Target, a ubiquitin-like domain-containing protein from Bdelloidea: MSSKMHFLKLQIQYGGDVNELILSTNSSDPTVQELQQHIEKQLNIPTEVQRIMFKGQNLHEKPEGKLRRYGITNASLIRVVGRKQPIRR

Starting antibody Fv: VH: QVQLKESGPGLVAPSQSLSITCTVSGLSLTGSEINWVRQPPGKGLEWLGMIAGRGVKAYNSTLKSRLSISKDNSKSQIFLKMNSLQTIDDARYYCVRLNLLKDYFDYWGQGTLVTVSA VL: QAVVTQESALTTSPGETVTLTCRSSTGVAMDLYLTNWVQEKPDHLFTGLIGATSNRIPGVPARFSGSLIGDKAALTITGAQTEDEAIYFCALEYENDDVFGGGTKLTVL

Folding the sequences together gives this model.
Amino acid sequence: MSSKMHFLKLQIQYGGDVNELILSTNSSDPTVQELQQHIEKQLNIPTEVQRIMFKGQNLHEKPEGKLRRYGITNASLIRVVGRKQPIRR
Amino acid sequence: QVQLKESGPGLVAPSQSLSITCTVSGLSLTGSEINWVRQPPGKGLEWLGMIAGRGVKAYNSTLKSRLSISKDNSKSQIFLKMNSLQTIDDARYYCVRLNLLKDYFDYWGQGTLVTVSA
Amino acid sequence: QAVVTQESALTTSPGETVTLTCRSSTGVAMDLYLTNWVQEKPDHLFTGLIGATSNRIPGVPARFSGSLIGDKAALTITGAQTEDEAIYFCALEYENDDVFGGGTKLTVL
Repeated sequence: MSSKMHFLKLQIQYGGDVNELILSTNSSDPTVQELQQHIEKQLNIPTEVQRIMFKGQNLHEKPEGKLRRYGITNASLIRVVGRKQPIRR
Repeated sequence: QVQLKESGPGLVAPSQSLSITCTVSGLSLTGSEINWVRQPPGKGLEWLGMIAGRGVKAYNSTLKSRLSISKDNSKSQIFLKMNSLQTIDDARYYCVRLNLLKDYFDYWGQGTLVTVSA
Repeated sequence: QAVVTQESALTTSPGETVTLTCRSSTGVAMDLYLTNWVQEKPDHLFTGLIGATSNRIPGVPARFSGSLIGDKAALTITGAQTEDEAIYFCALEYENDDVFGGGTKLTVL
């Protein structure tokens, strides 16, 4: 049996910008940690300093938490605060 | 019991460098962000920069060229270095903990007074 | 760099409700920041009150609350007490900078 890739399209609000993020995972219900890793790769914000909020819920407090438990679905708007790091060459 | 304590030189000659040590006890630096903040006499607070437990750093964009923040995890110490001091840099300097999980400034040091004079 | 604006001074009386405000110069909606509130008492005694806009730090009296009101972050003291006379700073994290407001001197008479 082969694994199925799943895609969840999210809107990431960082400062004044909204960025589309496509979360691709082996699970239909990805974790906060998987979201954190995708944010780090796309926005250069290290997971250690990410603060991730959705509808008054602080996701970063429980990296093992499943996103759908928070009510996150396609096109959900998620707010992120954190220190961007310089792009490494 | 959590304590942050700043130790600095008190007096610095103009154009010289400032070095301040923040000694942290009673908390894990993992999940913590240690910030440096100063208050010039009779004025408000100015953020200088931060270091997180795994070494992520950021600096006040207007002061960045004069600042360096580092740490020694084995001694639970965070260091601030500032170059080319002038009298405008007179202030009380604080280290402050931000809880990265709860996102609040919950522990403040007493601050150390720094005066730039000949 | 953003400029963070607070009232320079406010006066209230014991038992009254008072609201302090905090606004960024960037024009970006305030819900896109993490707002901290900090109290300064003599001599240079700083105490954190609120983080993440509305999250009260353990041990802070329940009369202190944080919220968003219109285009501002707000610190509300419900039933002000004489010991609440202090200077109150807000701080905003925006991208790579933290910026403090100029502070509000609250007088309780």

The site spans a strand surface bearing Gln13, Arg51, Met53, Arg79 and Val81, helical residues Glu48, Val49, His60 and Glu61, and loops including Gly82 to Gln85. CDR-H2 lies against Glu48, CDR-H3 reaches Arg51 and Glu61, and both antibody chains surround Arg83. Antibody residues are labeled VH or VL and numbered sequentially along each chain; unlabeled residues belong to the target.

Every structure and binding outcome here comes from computation, and none from measurement. Each design is built from and compared with the reference, the best design so far, initially the starting Fv.

## Design 1: VH V56T and VL D31E

VH Val56 in CDR-H2 packs against Pro46, Val49 and Gln85, while VL Asp31 in CDR-L1 makes a backbone hydrogen bond to Arg79. The pair is predicted to improve binding and becomes the reference. VH Thr56 retains the packing and adds side-chain and backbone hydrogen bonds to Glu48, whereas VL Glu31 only grazes Arg79. Threonine, shaped like valine but bearing a hydroxyl, probably suits this partly polar spot.

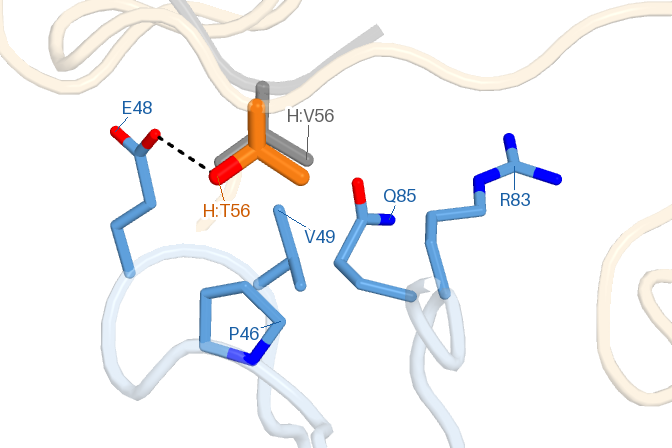
VH V56T beside Pro46, Glu48, Val49 and Gln85, with the old side chain gray, the new one orange and target residues blue. Each close-up shows one of several predicted models, with close polar atoms joined by dashes; the text goes by what most predictions agree on, which may be fewer bonds.

## Design 2: VH L98Y and VL Y94A

VH Leu98 in CDR-H3 brushes Arg51, and VL Tyr94 in CDR-L3 has no persistent contact in this reference. The predicted effect is negative. VH Tyr98 hydrogen-bonds to Arg51 and VL Ala94 stays clear, but salt bridges from VH Glu33 to Arg83 and VH Arg54 to Glu48 disappear. These losses may outweigh the new bond.

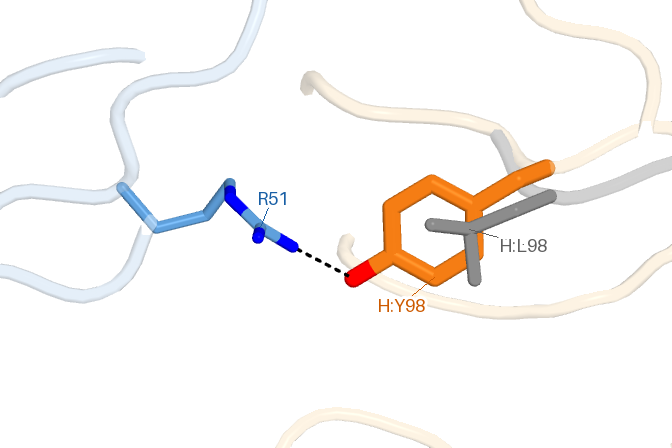
VH L98Y beside Arg51.

## Design 3: VH K57Y/L98Q

VH Lys57 binds Gln85 through its backbone, and VH Leu98 lightly touches Arg51. The combination is predicted to be neutral, so the reference stays. VH Tyr57 preserves the backbone bond, which needs no particular side chain, and VH Gln98 only skims Arg51 and Arg83. Gains and losses elsewhere may cancel.

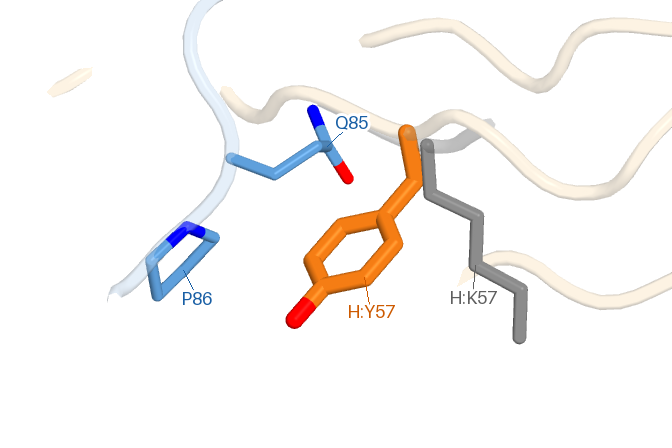
VH K57Y with Gln85 and Pro86.

## Design 4: VH T56Y and VL L34Y

VH Thr56 hydrogen-bonds to Glu48, while VL Leu34 rests on Arg51, Met53 and Val81. These mutations are expected to reduce affinity sharply. VH Tyr56 trades the side-chain bond to Glu48 for one to the Lys84 backbone, and VL Tyr34 contacts Arg79 instead of Arg51. The larger rings may displace neighbors, since VH Lys57 also loses its bond to Gln85.

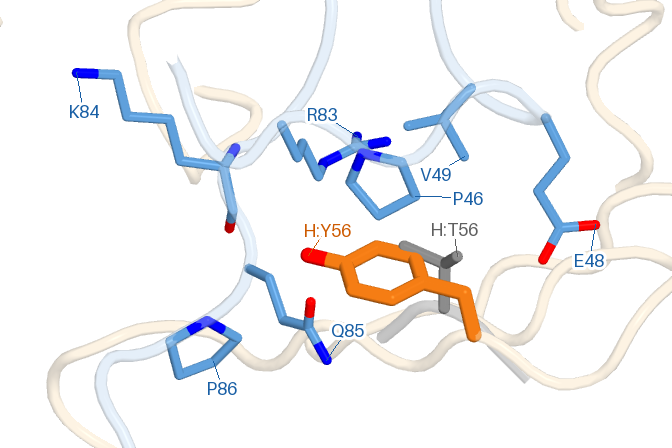
VH T56Y among Pro46, Glu48, Val49, Lys84 and Gln85.

## Design 5: VH R54E and VL E93D

VH Arg54 forms a salt bridge with Glu48 and a hydrogen bond with Thr47; VL Glu93 bridges Arg51 and Arg83. The change is computed to be highly unfavorable, and no reliable complex emerges. An acid facing Glu48 may be repelled, and the shorter aspartate may fail to span the arginines.

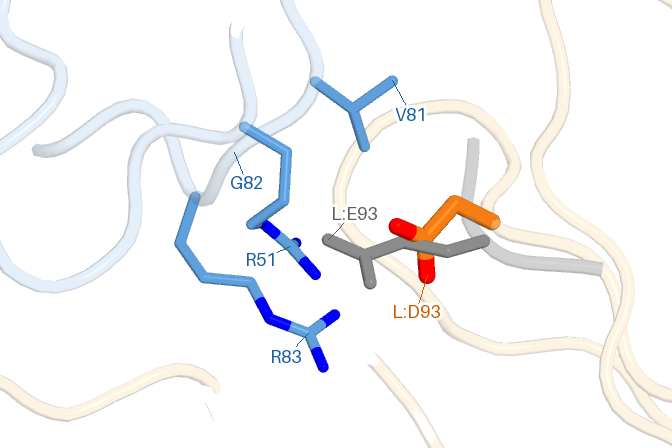
VL E93D, overlaid on the reference pose, near Arg51, Val81 and Arg83.

## Design 6: VH R54D and VL L32F

VH Arg54 pairs with Glu48, and VL Leu32 lies against Gln13 and Arg79. The predicted effect is strongly negative, with the binding orientation left uncertain. Repulsion from Glu48 is again plausible, although the bulkier phenylalanine could contribute.

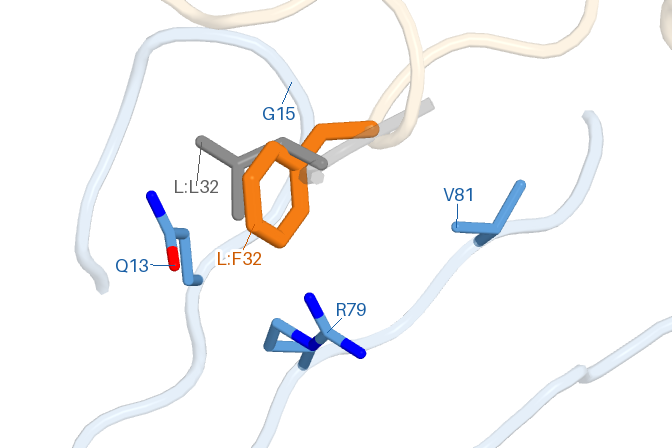
VL L32F near Gln13, Gly15, Arg79 and Val81.

## Design 7: VH R54K/D103N

VH Arg54 engages Thr47 and Glu48, while VH Asp103 in CDR-H3 forms a salt bridge with Arg51. This design is predicted to be beneficial and becomes the reference. VH Lys54 keeps the packing and backbone bond at Glu48, and VH Asn103 hydrogen-bonds to Arg51. Both salt bridges and the Thr47 bond are gone, so the contacts do not explain the gain.

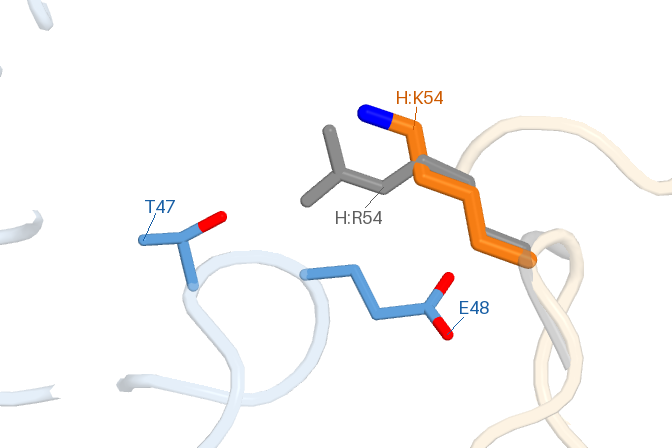
VH R54K beside Thr47 and Glu48.

## Design 8: VH K54R and VL L32D

VH Lys54 lies against Glu48, and VL Leu32 against Gln13 and Arg79. Affinity is expected to remain about the same, and neither mutation is kept. VH Arg54 recovers the Thr47 bond, while VL Asp32 hydrogen-bonds to Gln13 and forms a salt bridge with Arg79. The cost of stripping water from charged groups may offset these additions.

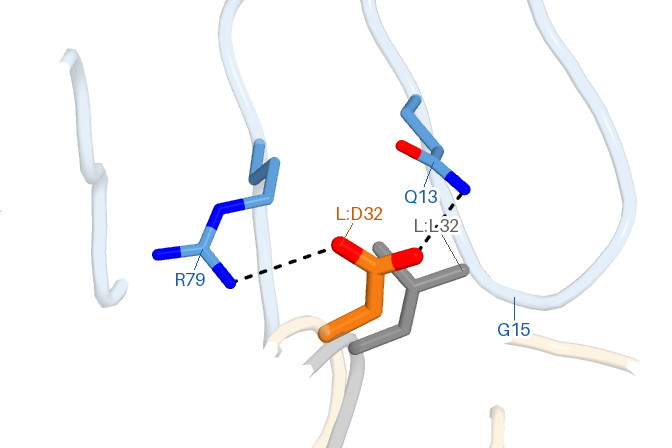
VL L32D with Gln13, Gly15 and Arg79.

## Design 9: VL E93D/D97T

VL Glu93 links Arg51 and Arg83 and packs against Val81, whereas VL Asp97 scarcely reaches Arg83. The pair is predicted to impair binding severely, and the complex cannot be placed with confidence. VL E93D is shared with design 5, suggesting that reach matters as well as charge, though it is never tested alone.

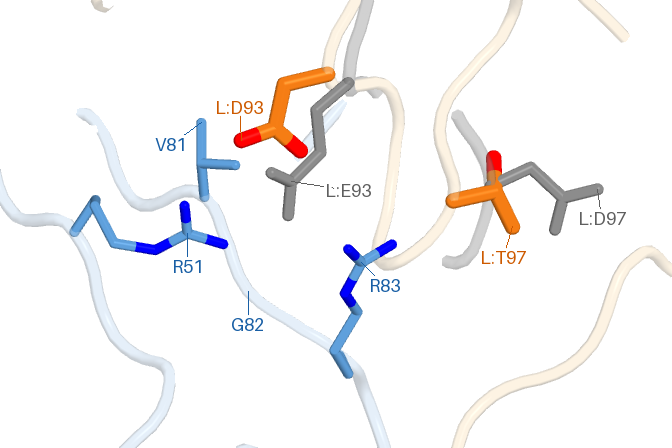
VL E93D/D97T, superimposed on the reference pose, around Arg51, Val81 and Arg83.

## Design 10: VH N35D and VL N96K

VH Asn35 in CDR-H1 grazes Arg83; VL Asn96 hydrogen-bonds to Arg83 and the Lys84 backbone. The mutations are computed to be unfavorable. VH Asp35 gains a salt bridge with Arg83, but VL Lys96 retains only its backbone bond to that residue. Losing Lys84 and adding positive charge beside a basic loop may be the greater cost.

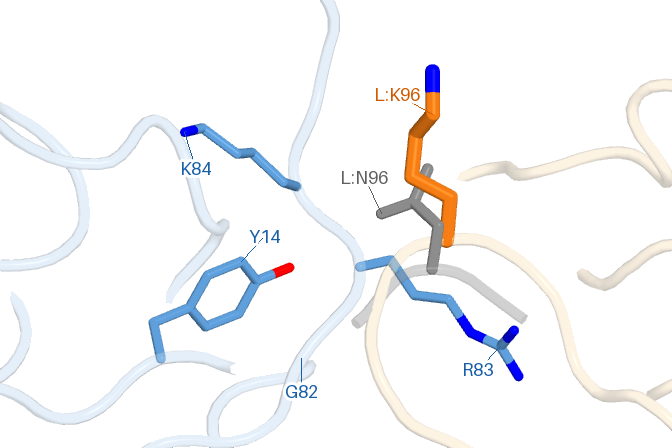
VL N96K near Tyr14, Arg83 and Lys84.

## Design 11: VH L100Q and VL E93P

VH Leu100 in CDR-H3 packs against Val49 and Arg51, and VL Glu93 pairs with Arg51 and Arg83. A large reduction in affinity is expected. VH Gln100 hydrogen-bonds to the backbones of Glu48 and Gln50, while VL Pro93 touches only Val81. VH Glu33 also releases Arg83. The new bonds apparently cannot replace the lost packing and charge pairing.

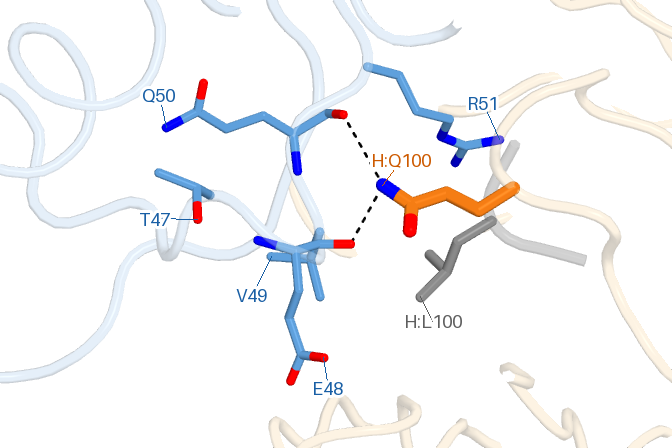
VH L100Q alongside Glu48, Val49, Gln50 and Arg51.

## Design 12: VH E33D/L101F

VH Glu33 in CDR-H1 forms a salt bridge with Arg83, and the VH Leu101 backbone binds His60. The design is predicted to be strongly deleterious. VH Phe101 keeps that bond and packs against Glu61, but VH Asp33 makes no lasting contact. As with VL Glu93, shortening the acid probably puts arginine out of reach.

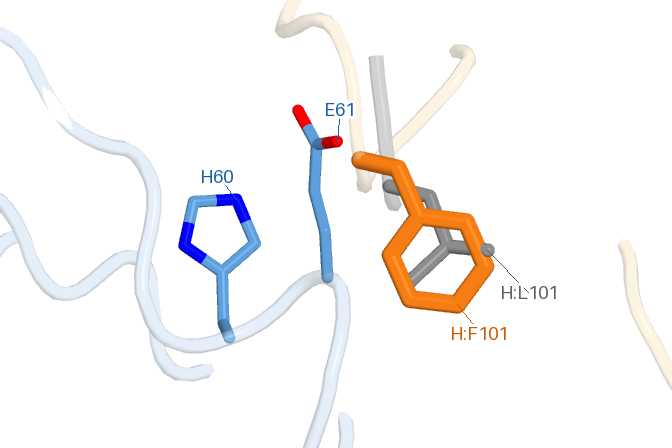
VH L101F beside His60 and Glu61.

## Design 13: VH G55S/L100M

VH Gly55 sits at the edge of Glu48, and VH Leu100 covers Val49 and Arg51. The predicted effect is markedly negative. The antibody shifts, neither new residue holds a contact, and CDR-H2 loses interactions with Glu48. The loop may need glycine's backbone freedom, or flexible methionine may fit less well than branched leucine.

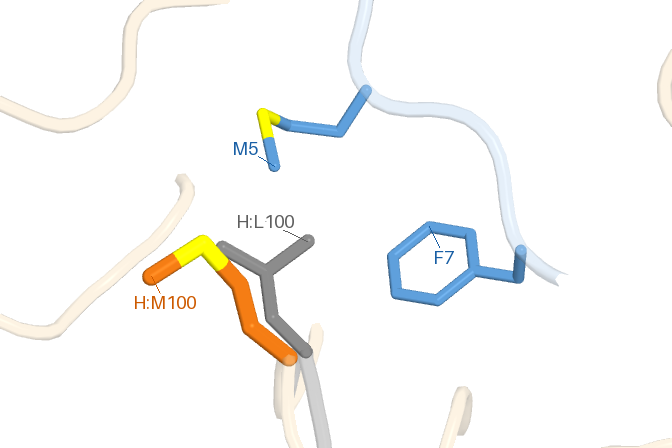
VH L100M near Met5 and Phe7, with the reference antibody laid onto the new pose.

## Design 14: VH G55P and VL N96R

VH Gly55 borders Glu48, while VL Asn96 binds Arg83 and Lys84. These mutations are predicted to impair binding greatly, leaving no dependable binding mode. Proline may distort CDR-H2, and arginine, like lysine earlier, brings positive charge to a basic loop.

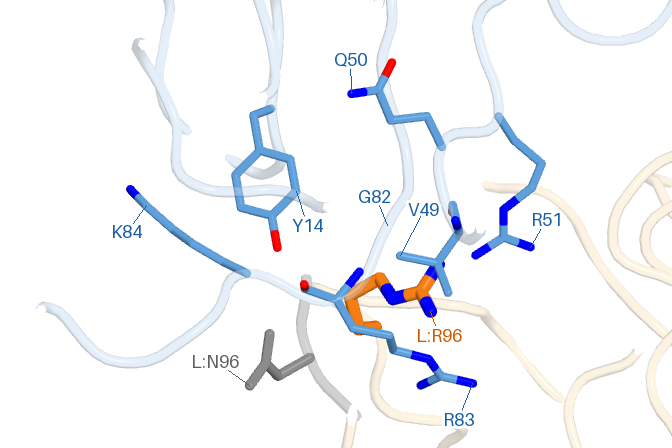
VL N96R, overlaid on the reference pose, near Arg51, Arg83 and Lys84.

## Design 15: VH L100Y and VL D97Q

VH Leu100 contacts Val49 and Arg51, and VL Asp97 brushes Arg83. The pair is computed to be very unfavorable. VH Tyr100 merely grazes Glu48 and Val49, and VL Gln97 has no stable contact. Glutamine, methionine and tyrosine all forfeit leucine's packing, which suggests a requirement for its shape.

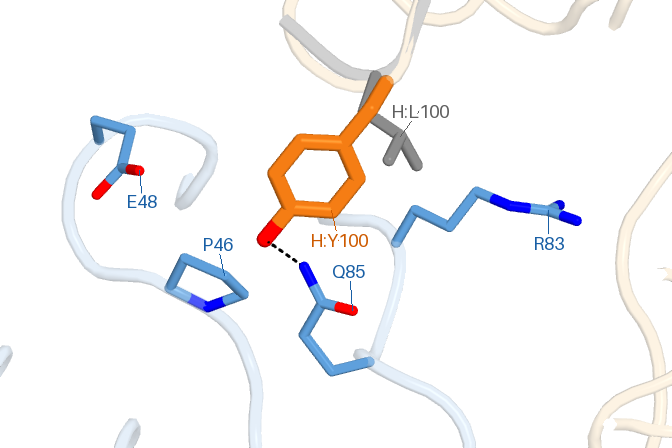
VH L100Y near Pro46, Glu48, Arg83 and Gln85, with the reference antibody laid onto the new pose.

## Design 16: VH A52Y/A58Y

These CDR-H2 alanines touch Glu48 and Arg83, respectively. Replacing both is expected to reduce affinity drastically, and no convincing complex results. Where a methyl group already meets the target, an aromatic ring probably lacks room, though either position could be responsible.

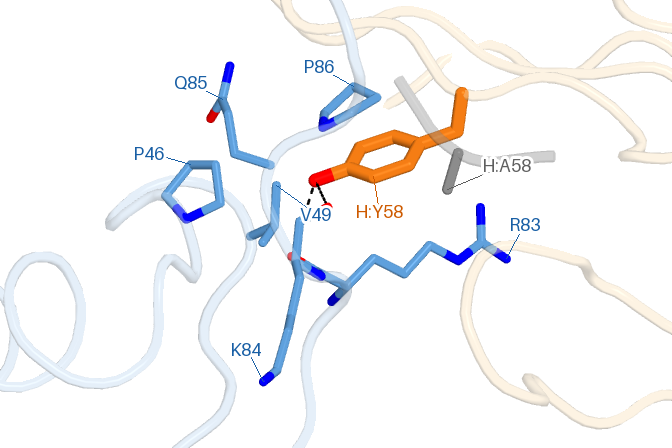
VH A58Y among Pro46, Val49, Arg83 and Gln85.

## Design 17: VH T56L and VL Y94I

VH Thr56 hydrogen-bonds to Glu48; in this reference, VL Tyr94 packs against Gly15 and binds the Gly16 backbone. The combination is predicted to be deleterious. VH Leu56 packs against Pro46, Val49 and Gln85 but loses Glu48, and VL Ile94 disengages. Removing the hydroxyl groups and their bonds is a likely cause.

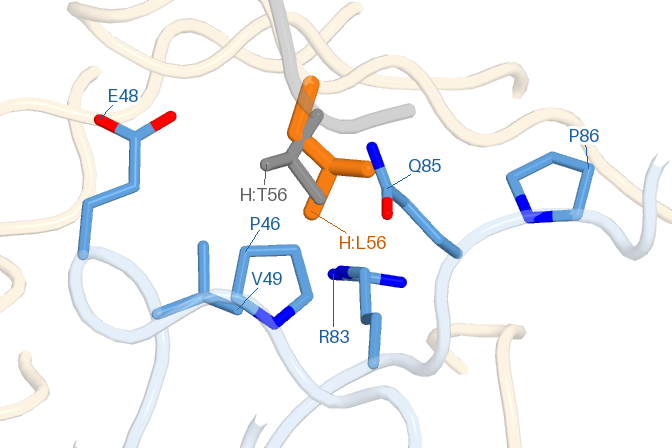
VH T56L among Pro46, Glu48, Val49 and Gln85.

## Design 18: VH G53Y and VL D98S

The VH Gly53 backbone binds Glu48, and VL Asp98 in CDR-L3 forms a salt bridge with Arg83. This design is expected to enhance affinity and becomes the reference. VH Tyr53 keeps the backbone bond, and VL Ser98 hydrogen-bonds to Arg83. VH Thr56 regains packing against Gln85, as does VL Leu34 against Met53. Serine may ease the crowding of acids around Arg83, but the mutations' contributions cannot be separated.

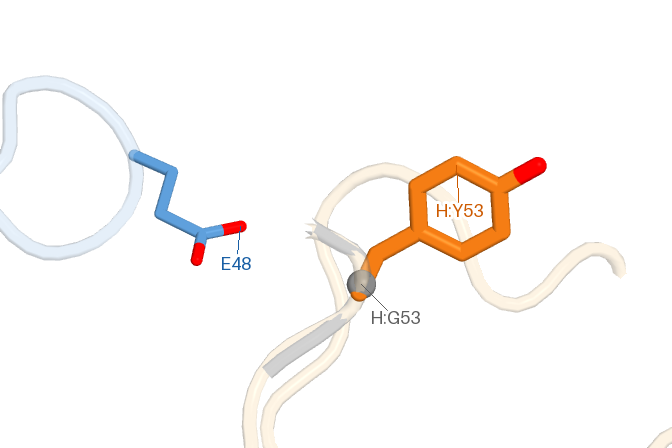
VH G53Y beside Glu48.

## What the predictions favor

Design 18 is the best overall, carrying VH G53Y/R54K/V56T/D103N and VL D31E/D98S. Its modeled interface is confident, and it is predicted to bind far better than the starting Fv.

Its sequence: VH: QVQLKESGPGLVAPSQSLSITCTVSGLSLTGSEINWVRQPPGKGLEWLGMIAYKGTKAYNSTLKSRLSISKDNSKSQIFLKMNSLQTIDDARYYCVRLNLLKNYFDYWGQGTLVTVSA VL: QAVVTQESALTTSPGETVTLTCRSSTGVAMELYLTNWVQEKPDHLFTGLIGATSNRIPGVPARFSGSLIGDKAALTITGAQTEDEAIYFCALEYENDSVFGGGTKLTVL

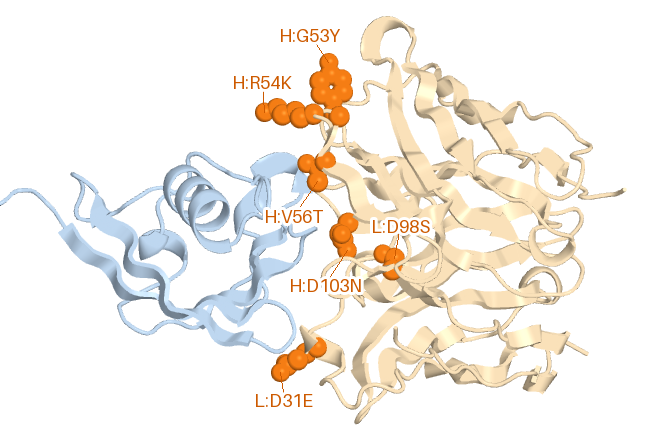
The whole final complex, with the target pale blue, the antibody pale orange and side chains that differ from the start as orange spheres.

Because mutations come in pairs, preferences at single positions remain inferences. At Arg83 and Arg51, the predictions favor long acids, VH Glu33 and VL Glu93, supported by neutral hydrogen-bonding residues: VH Asn103, VL Asn96 and VL Ser98. Extra salt bridges do not reliably help.

At Glu48, they favor CDR-H2 backbone hydrogen bonds, with a basic VH residue 54, a flexible VH Gly55 and a compact, hydroxyl-bearing VH Thr56. Tyrosine is accommodated at VH 53. VH Leu100 supplies nonpolar packing at Val49 and Arg51, as VL Leu34 does at Met53 and Val81.

The predictions argue against shortening either key glutamate, placing an acid at VH 54 or a base at VL 96, replacing VH Gly55 or VH Leu100, and enlarging VH Thr56 or the pair VH Ala52 and VH Ala58.